The target was a bacterial DUF4258 domain-containing protein, and the binder was a 121-residue nanobody, numbered sequentially along its chain rather than by an antibody scheme.

Target sequence: MIEKIRTAVSTGNIEWQKHALERMLERGISRKRVKNILLSGEIIDAYPGDKPYSSFLVYGQDDGDVIHVVAAYDDKSGTCFIITVYRPDLKYFESNLKTRRKK

Starting nanobody: QWQLVESGGGLVQAGGSLRLSCTASGRSIKDYEMGWYRQTAGNEREWVAFISSDDSTIYADSVKGRFTISRDNAKNTVYLQMNSLKPEDTAVYYCARRKAGDYEPDPEIYWGQGTPVTVSS

The predicted pose of the binder on its target:
Amino acid sequence: MIEKIRTAVSTGNIEWQKHALERMLERGISRKRVKNILLSGEIIDAYPGDKPYSSFLVYGQDDGDVIHVVAAYDDKSGTCFIITVYRPDLKYFESNLKTRRKK
Amino acid sequence: QWQLVESGGGLVQAGGSLRLSCTASGRSIKDYEMGWYRQTAGNEREWVAFISSDDSTIYADSVKGRFTISRDNAKNTVYLQMNSLKPEDTAVYYCARRKAGDYEPDPEIYWGQGTPVTVSS
Repeated sequence: MIEKIRTAVSTGNIEWQKHALERMLERGISRKRVKNILLSGEIIDAYPGDKPYSSFLVYGQDDGDVIHVVAAYDDKSGTCFIITVYRPDLKYFESNLKTRRKK
Repeated sequence: QWQLVESGGGLVQAGGSLRLSCTASGRSIKDYEMGWYRQTAGNEREWVAFISSDDSTIYADSVKGRFTISRDNAKNTVYLQMNSLKPEDTAVYYCARRKAGDYEPDPEIYWGQGTPVTVSS
């Protein structure tokens, strides 16, 4: 799956959801940084309940910053949809910023 | 108090099969995403497979085609059928319940206690 997302990013086949753009503005995360995360990152979680497409949590680093990107992929169009973006918080993730804390 | 209780773990030879069960007490699973994470010794906990409330499924690439997740809402139970097991599948397997569509940094996840699986070569 990650290779399909990377192909969509590399070919400019990206759709930015309104929610994602709002979060990126609030959190000071540029489109360039999101693309960098998707190009080099890894899938650390998945959400089969998302419609019309399942979504994936992608972990990555850009310029020393750890960023999480939630992206969906449409196999028919080859389009990657950016759903939300955030910097992980140690309150909810372990020190590796990939593993969710058990509560 | 309510709990997620895993069972069905154990020792199995490579190429063998196990079926994990996770039963919820006190609260229904029918409207939630249910699934499994695993943690290998000295490594991070990773997602394995999830099933939505409408029975849509997703699998990690490392288990796809070998593992099958299913649910029985009447029994309040989720299952993981693990076939063609490999030594690298050796881990503690944790059942989890998640609220669907909750992508914010603080998703509500309820965890089971874990069931150990050992796959010998």

The site covered several target strands and their adjoining loops. The nanobody's CDR1, CDR2 and nearby framework gathered around the target stretch from Ile43 to Lys51, while CDR3 reached from target Asp45 and Tyr47 across to Tyr86, Tyr92 and Arg100. All structures and effects here were computed, not measured, with each effect coming from a comparison of predicted interfaces.

The first candidate, Phe50→Tyr/Ser56→Gly in CDR2, pushed predicted binding sharply downward. Binder Phe50 had rested against target Pro48, and Ser56 had hydrogen-bonded to target Lys51. The variant could not be placed reliably on the target, so neither mutation could be singled out, and the starting nanobody remained the working design.

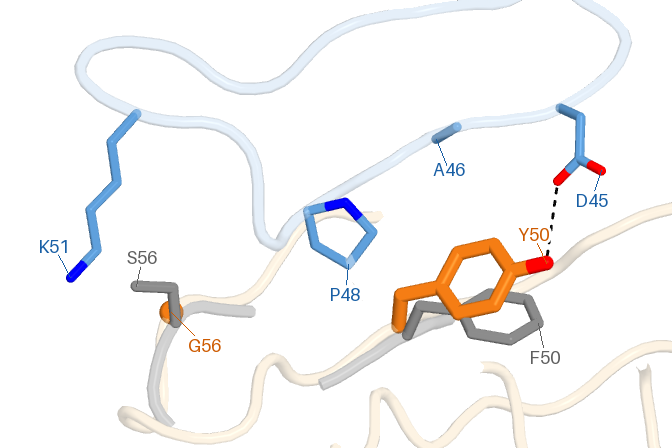
Phe50→Tyr/Ser56→Gly, with old side chains in gray, new ones in orange, and target Asp45, Ala46, Pro48 and Lys51 in blue. Only one of the repeated predictions is pictured each time, with dashes for its possible hydrogen bonds; a bond that most other predictions lack is treated as absent in the text.

Ile58→Pro was expected to weaken binding and was set aside. In CDR2, the isoleucine had lain against target Ala46, Pro48 and Phe56, a nonpolar patch. No dependable pose emerged for the variant, though proline, which restricts the backbone and lacks an amide hydrogen, may have distorted this segment.

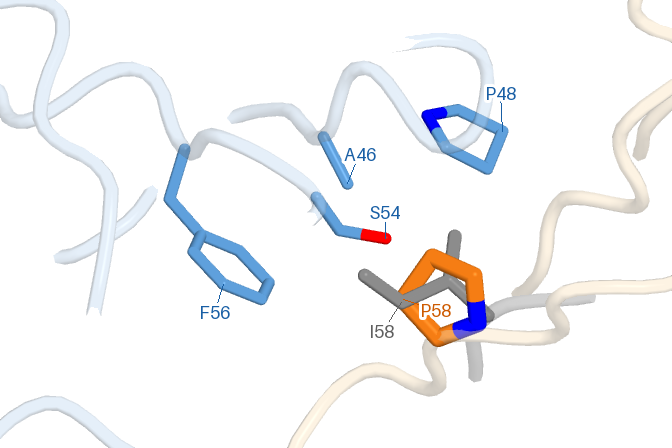
Ile58→Pro beside target Ala46, Pro48 and Phe56.

Following Ser52→Thr/Ile109→Phe, the modelled complex was far less stable. Ser52 in CDR2 had touched target Pro48, and Ile109 in CDR3 had touched target Arg100. Both replacements added bulk, but the resulting pose was too uncertain to show whether either caused crowding. Neither was kept.

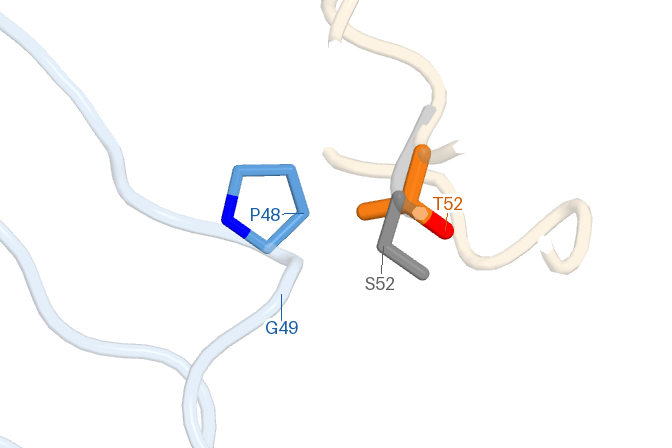
Ser52→Thr with target Pro48 and Gly49.

Predicted affinity after Glu104→Tyr stood far above that of the working design. The CDR3 glutamate had made no lasting contact, whereas the tyrosine settled against target Tyr86, Tyr92 and Phe93 and hydrogen-bonded to the backbone of Asp89. Its neighbour, binder Tyr103, gained a backbone hydrogen bond to target Arg100 and lost contact with Ile83. A ring probably suited this aromatic surface better than a carboxylate did, and the candidate became the working design.

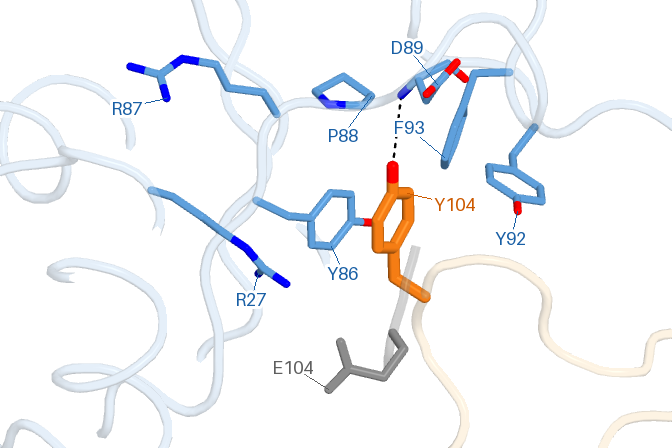
Glu104→Tyr with target Tyr86, Asp89, Tyr92 and Phe93.

When Asp106→Trp/Ile109→Tyr was introduced into CDR3, the computed complex was much weaker. Binder Asp106 had touched target Tyr92 and formed a salt bridge with target Lys103, and tryptophan held neither contact. The new Tyr109 hydrogen-bonded to target Asp45 and Arg100, but binder Glu33 no longer lay against target Pro48 and Gly49. The losses apparently outweighed the new bonds, and the pair was dropped.

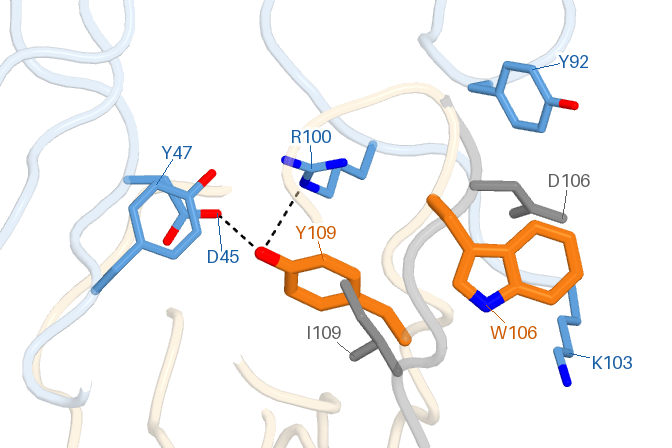
Asp106→Trp/Ile109→Tyr with target Asp45, Tyr92, Arg100 and Lys103.

By the model's reckoning, the Ile58→Val/Pro105→Glu variant was a stronger binder than the working design, and both mutations were carried forward. Valine kept the contacts with target Ala46, Pro48 and Phe56. In CDR3, Glu105 retained proline's contacts with target Tyr92 and Arg100, and added Tyr86 and a hydrogen bond to the Asp89 backbone. Binder Trp47 and Asp61 also gained hydrogen bonds to the target backbone, at Ile43 and Met1 respectively. The contacts changed more at position 105 than at 58, but neither mutation was tested alone.

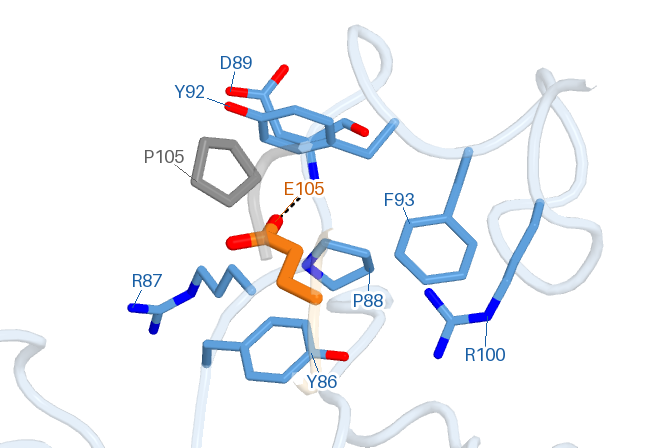
Pro105→Glu near target Tyr86, Asp89, Tyr92 and Arg100, with the old binder laid onto the new pose.

Glu33→Thr/Glu105→Pro drove predicted binding steeply downward and was not retained. In CDR1, threonine still touched target Pro48 but lost glutamate's hydrogen bond to the Gly49 backbone. In CDR3, proline likewise stayed against target Tyr86 and Tyr92 while losing the bond to the Asp89 backbone. Either missing bond could have contributed.

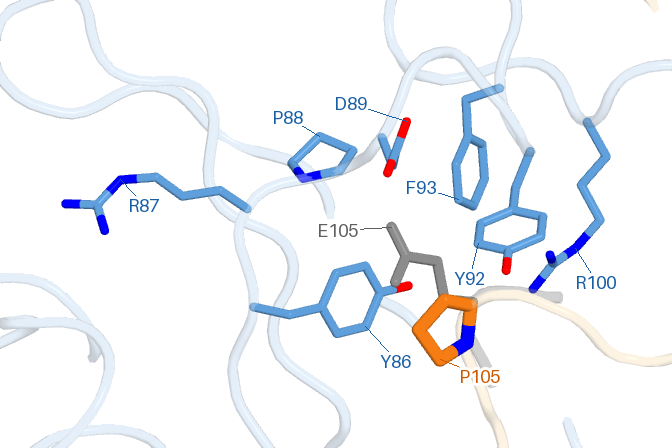
Glu105→Pro with target Tyr86, Asp89, Tyr92 and Arg100.

Tyr104→Asp was expected to weaken binding. In the working design, Tyr104 now occupied the patch first held by binder Tyr103, lying against target Tyr47, Asp50, Val70, Ile83 and Thr84. It also hydrogen-bonded to Asp50 and, through its own backbone, to target Tyr47 and Arg100. Aspartate made no persistent contact, plausibly because a short acid was a poor match for a partly nonpolar patch with an acid of its own. The tyrosine stayed.

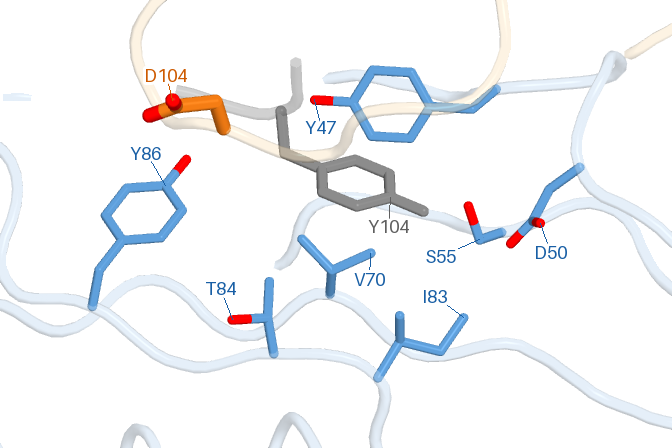
Tyr104→Asp with target Tyr47, Asp50, Val70, Ile83 and Thr84.

Following Ser56→Ile, the modelled complex was more stable, and the mutation joined the working design. This CDR2 position gave up its hydrogen bond to target Lys51 and kept its contact with Pro48. A larger nonpolar side chain probably covered the proline ring better, while an exposed hydrogen bond, which competes with water, may have been worth little.

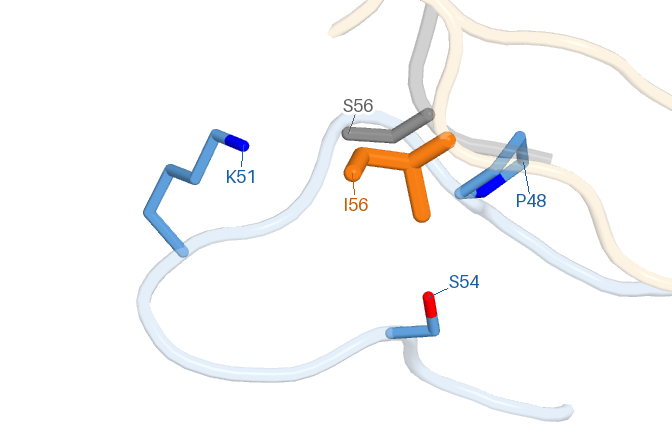
Ser56→Ile beside target Pro48, Lys51 and Ser54.

Computed affinity after Lys30→Ser/Asp106→Gln stood far below that of the working design, so both were discarded. Position 30 in CDR1 had no regular target partner either way. Gln106 extended aspartate's contact with target Tyr92 to Tyr86, Pro88, Asp89 and Phe93. However, binder Tyr104 lost its backbone hydrogen bond to target Tyr47 and its contact with Val70, and binder Arg98 drew near the like-charged target Arg100. Extra contacts at one position may have come at the expense of the rest of the loop.

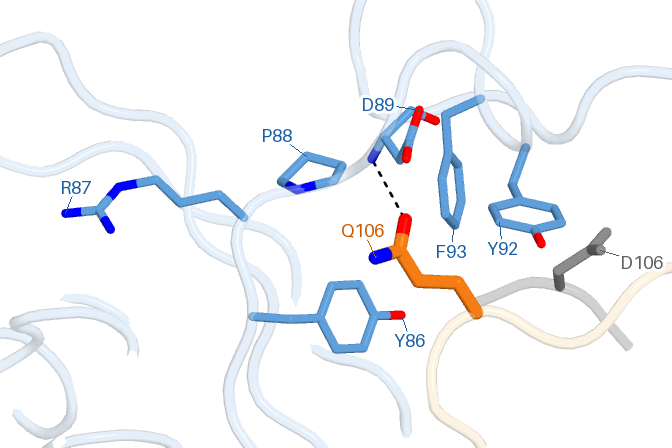
Asp106→Gln with target Tyr86, Pro88, Asp89, Tyr92 and Phe93.

With Pro107→Glu in place, the predicted complex was much weaker. The CDR3 proline had sat against target Arg100, whereas glutamate only grazed that residue and Tyr47. Binder Tyr104 again lost its backbone hydrogen bond to target Tyr47, suggesting that the rigid proline helped hold the loop in shape. Proline was kept.

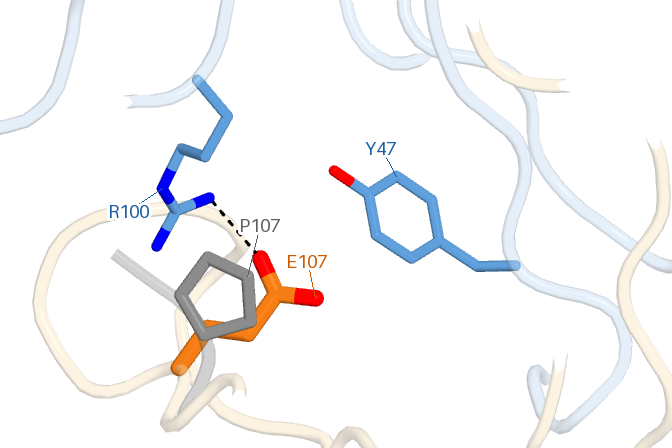
Pro107→Glu near target Tyr47 and Arg100.

The model rated the Glu33→Leu variant a far weaker binder than the working design, which stayed unchanged. Leucine touched target Tyr47 and Pro48, but its side chain could not replace the hydrogen bond to the Gly49 backbone. Binder Arg98 also moved close to target Arg100. This single mutation suggested that glutamate's polar tip mattered more than added nonpolar contact.

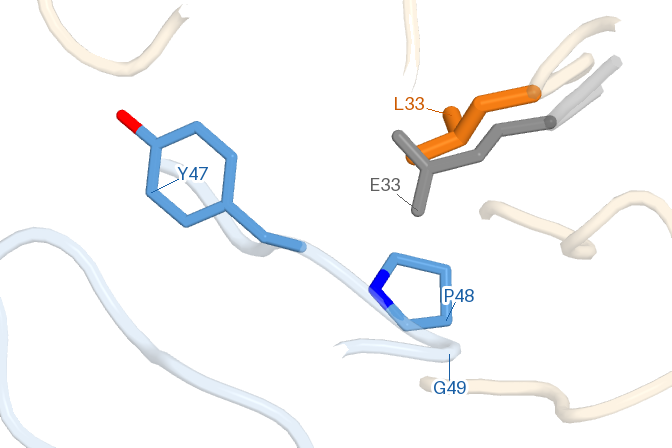
Glu33→Leu with target Tyr47, Pro48 and Gly49.

Arg98→Pro/Asp106→Thr, both in CDR3, sent predicted binding far downward and went no further. Binder Arg98 had formed a salt bridge with target Asp45, hydrogen-bonded to the Ala46 backbone and leaned on Tyr47, while binder Asp106 had touched target Tyr92. Proline could supply neither arginine's charge nor its reach, but with paired mutations and no trustworthy pose, the cause remained uncertain.

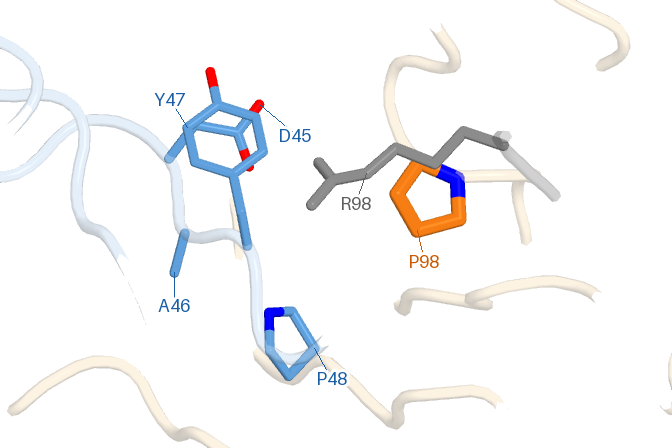
Arg98→Pro near target Asp45, Ala46 and Tyr47, with the variant laid onto the earlier design's pose.

Ile56→Val was expected to leave binding about as it was. Both side chains rested on target Pro48, so the smaller branched, nonpolar residue seemed sufficient for this contact. The working design kept isoleucine.

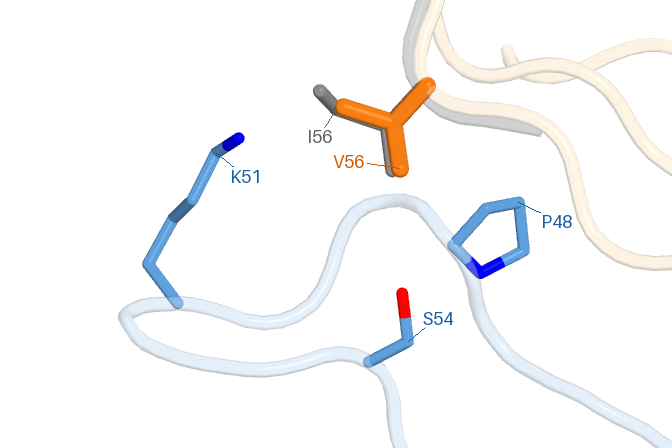
Ile56→Val beside target Pro48, Lys51 and Ser54.

Following Asp106→Glu/Ile109→Phe, the computed complex was much less stable, and the pair was rejected. Glutamate preserved the charge at binder position 106 but lost the contact with target Tyr92. Phenylalanine lay against target Arg100, which isoleucine had only brushed. The longer acid or the larger ring may have fitted the loop poorly, but their effects could not be separated.

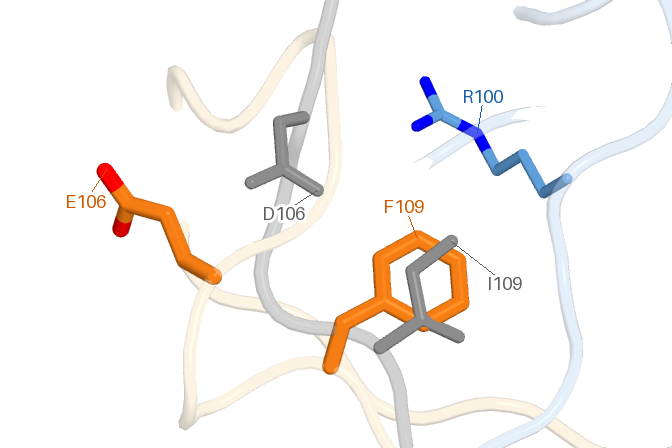
Asp106→Glu/Ile109→Phe near target Arg100, with the old binder laid onto the new pose.

Predicted affinity after Tyr104→Ile stood below that of the working design. Isoleucine made only a glancing contact with target Arg100, giving up the tyrosine's hydrogen bonds and its seat among target Tyr47, Asp50, Val70, Ile83 and Thr84. Nonpolar character alone was apparently no substitute for a long ring with a hydroxyl, and tyrosine was retained.

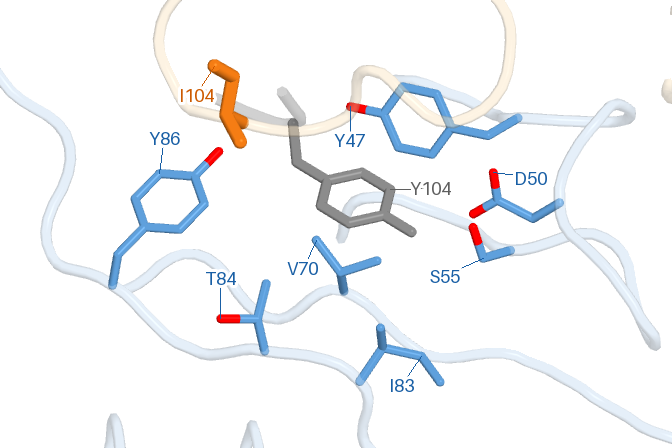
Tyr104→Ile with target Tyr47, Asp50, Val70, Ile83 and Thr84.

When Glu108→Asp was introduced, the modelled complex was essentially no different. Neither acid at this CDR3 position engaged the target consistently, which probably explained why shortening it mattered so little. Glutamate remained in the working design.

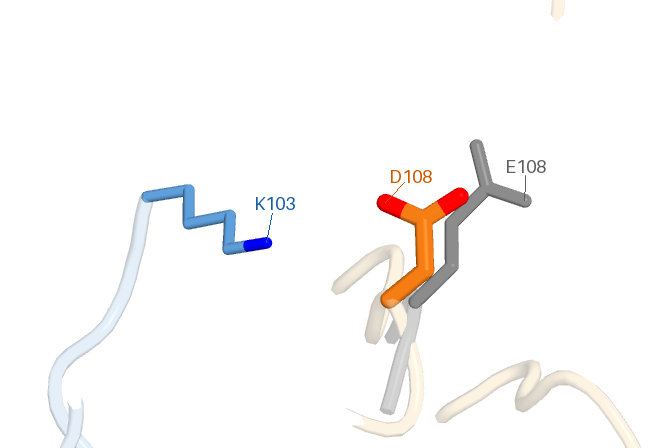
Glu108→Asp with target Lys103.

As modelled, the Glu33→Asp/Val58→Ile variant was a weaker binder than the working design and was not adopted. Isoleucine touched target Ala46, Pro48 and Phe56 just as valine had. Aspartate stayed on target Pro48 but lost the hydrogen bond to the Gly49 backbone, and binder Arg98 again approached target Arg100. The shorter acid may have lacked the necessary reach, although a contribution from position 58 could not be excluded.

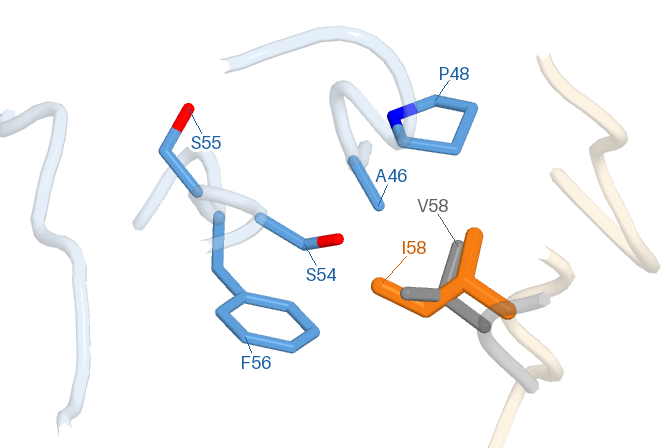
Val58→Ile beside target Ala46, Pro48 and Phe56.

The best design of the series carried Ser56→Ile/Ile58→Val/Glu104→Tyr/Pro105→Glu. It was predicted to bind far better than the starting nanobody, and its interface was modelled with confidence.

Final nanobody: QWQLVESGGGLVQAGGSLRLSCTASGRSIKDYEMGWYRQTAGNEREWVAFISSDDITVYADSVKGRFTISRDNAKNTVYLQMNSLKPEDTAVYYCARRKAGDYYEDPEIYWGQGTPVTVSS

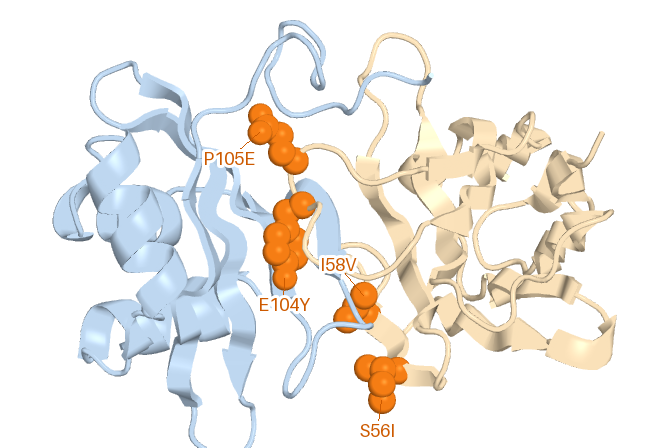
The whole final complex, with the target in pale blue, the binder in pale orange and the side chains that differ from the start as orange spheres.

The predictions favored a binder that surrounded target Pro48 with nonpolar side chains: Phe50, isoleucine or valine at 56, and Val58, although valine's edge over isoleucine at 58 was never isolated. Beside them, they favored glutamate at binder position 33, since threonine, leucine and aspartate all lost the bond to the target's Gly49 backbone. In CDR3, they favored tyrosine at 104 for the patch around target Tyr47 and Asp50. The best loop also had Glu105 reaching the target's Asp89 backbone, Pro107 against target Arg100, and Arg98 paired with target Asp45. Framework residues, including binder Tyr37, Arg45 and Trp47, supplied further contacts but were never varied.

The predictions disfavored replacing binder Glu33, Tyr104 or Pro107, or placing proline at 58. Every candidate that changed Asp106 or put an aromatic ring at 109 also fared much worse, as did those altering Phe50, Ser52 or Arg98, though always alongside a second mutation. Overall, they favored preserving the hydrogen bonds to the target backbone and the seating of CDR3 over adding contacts that disturbed them.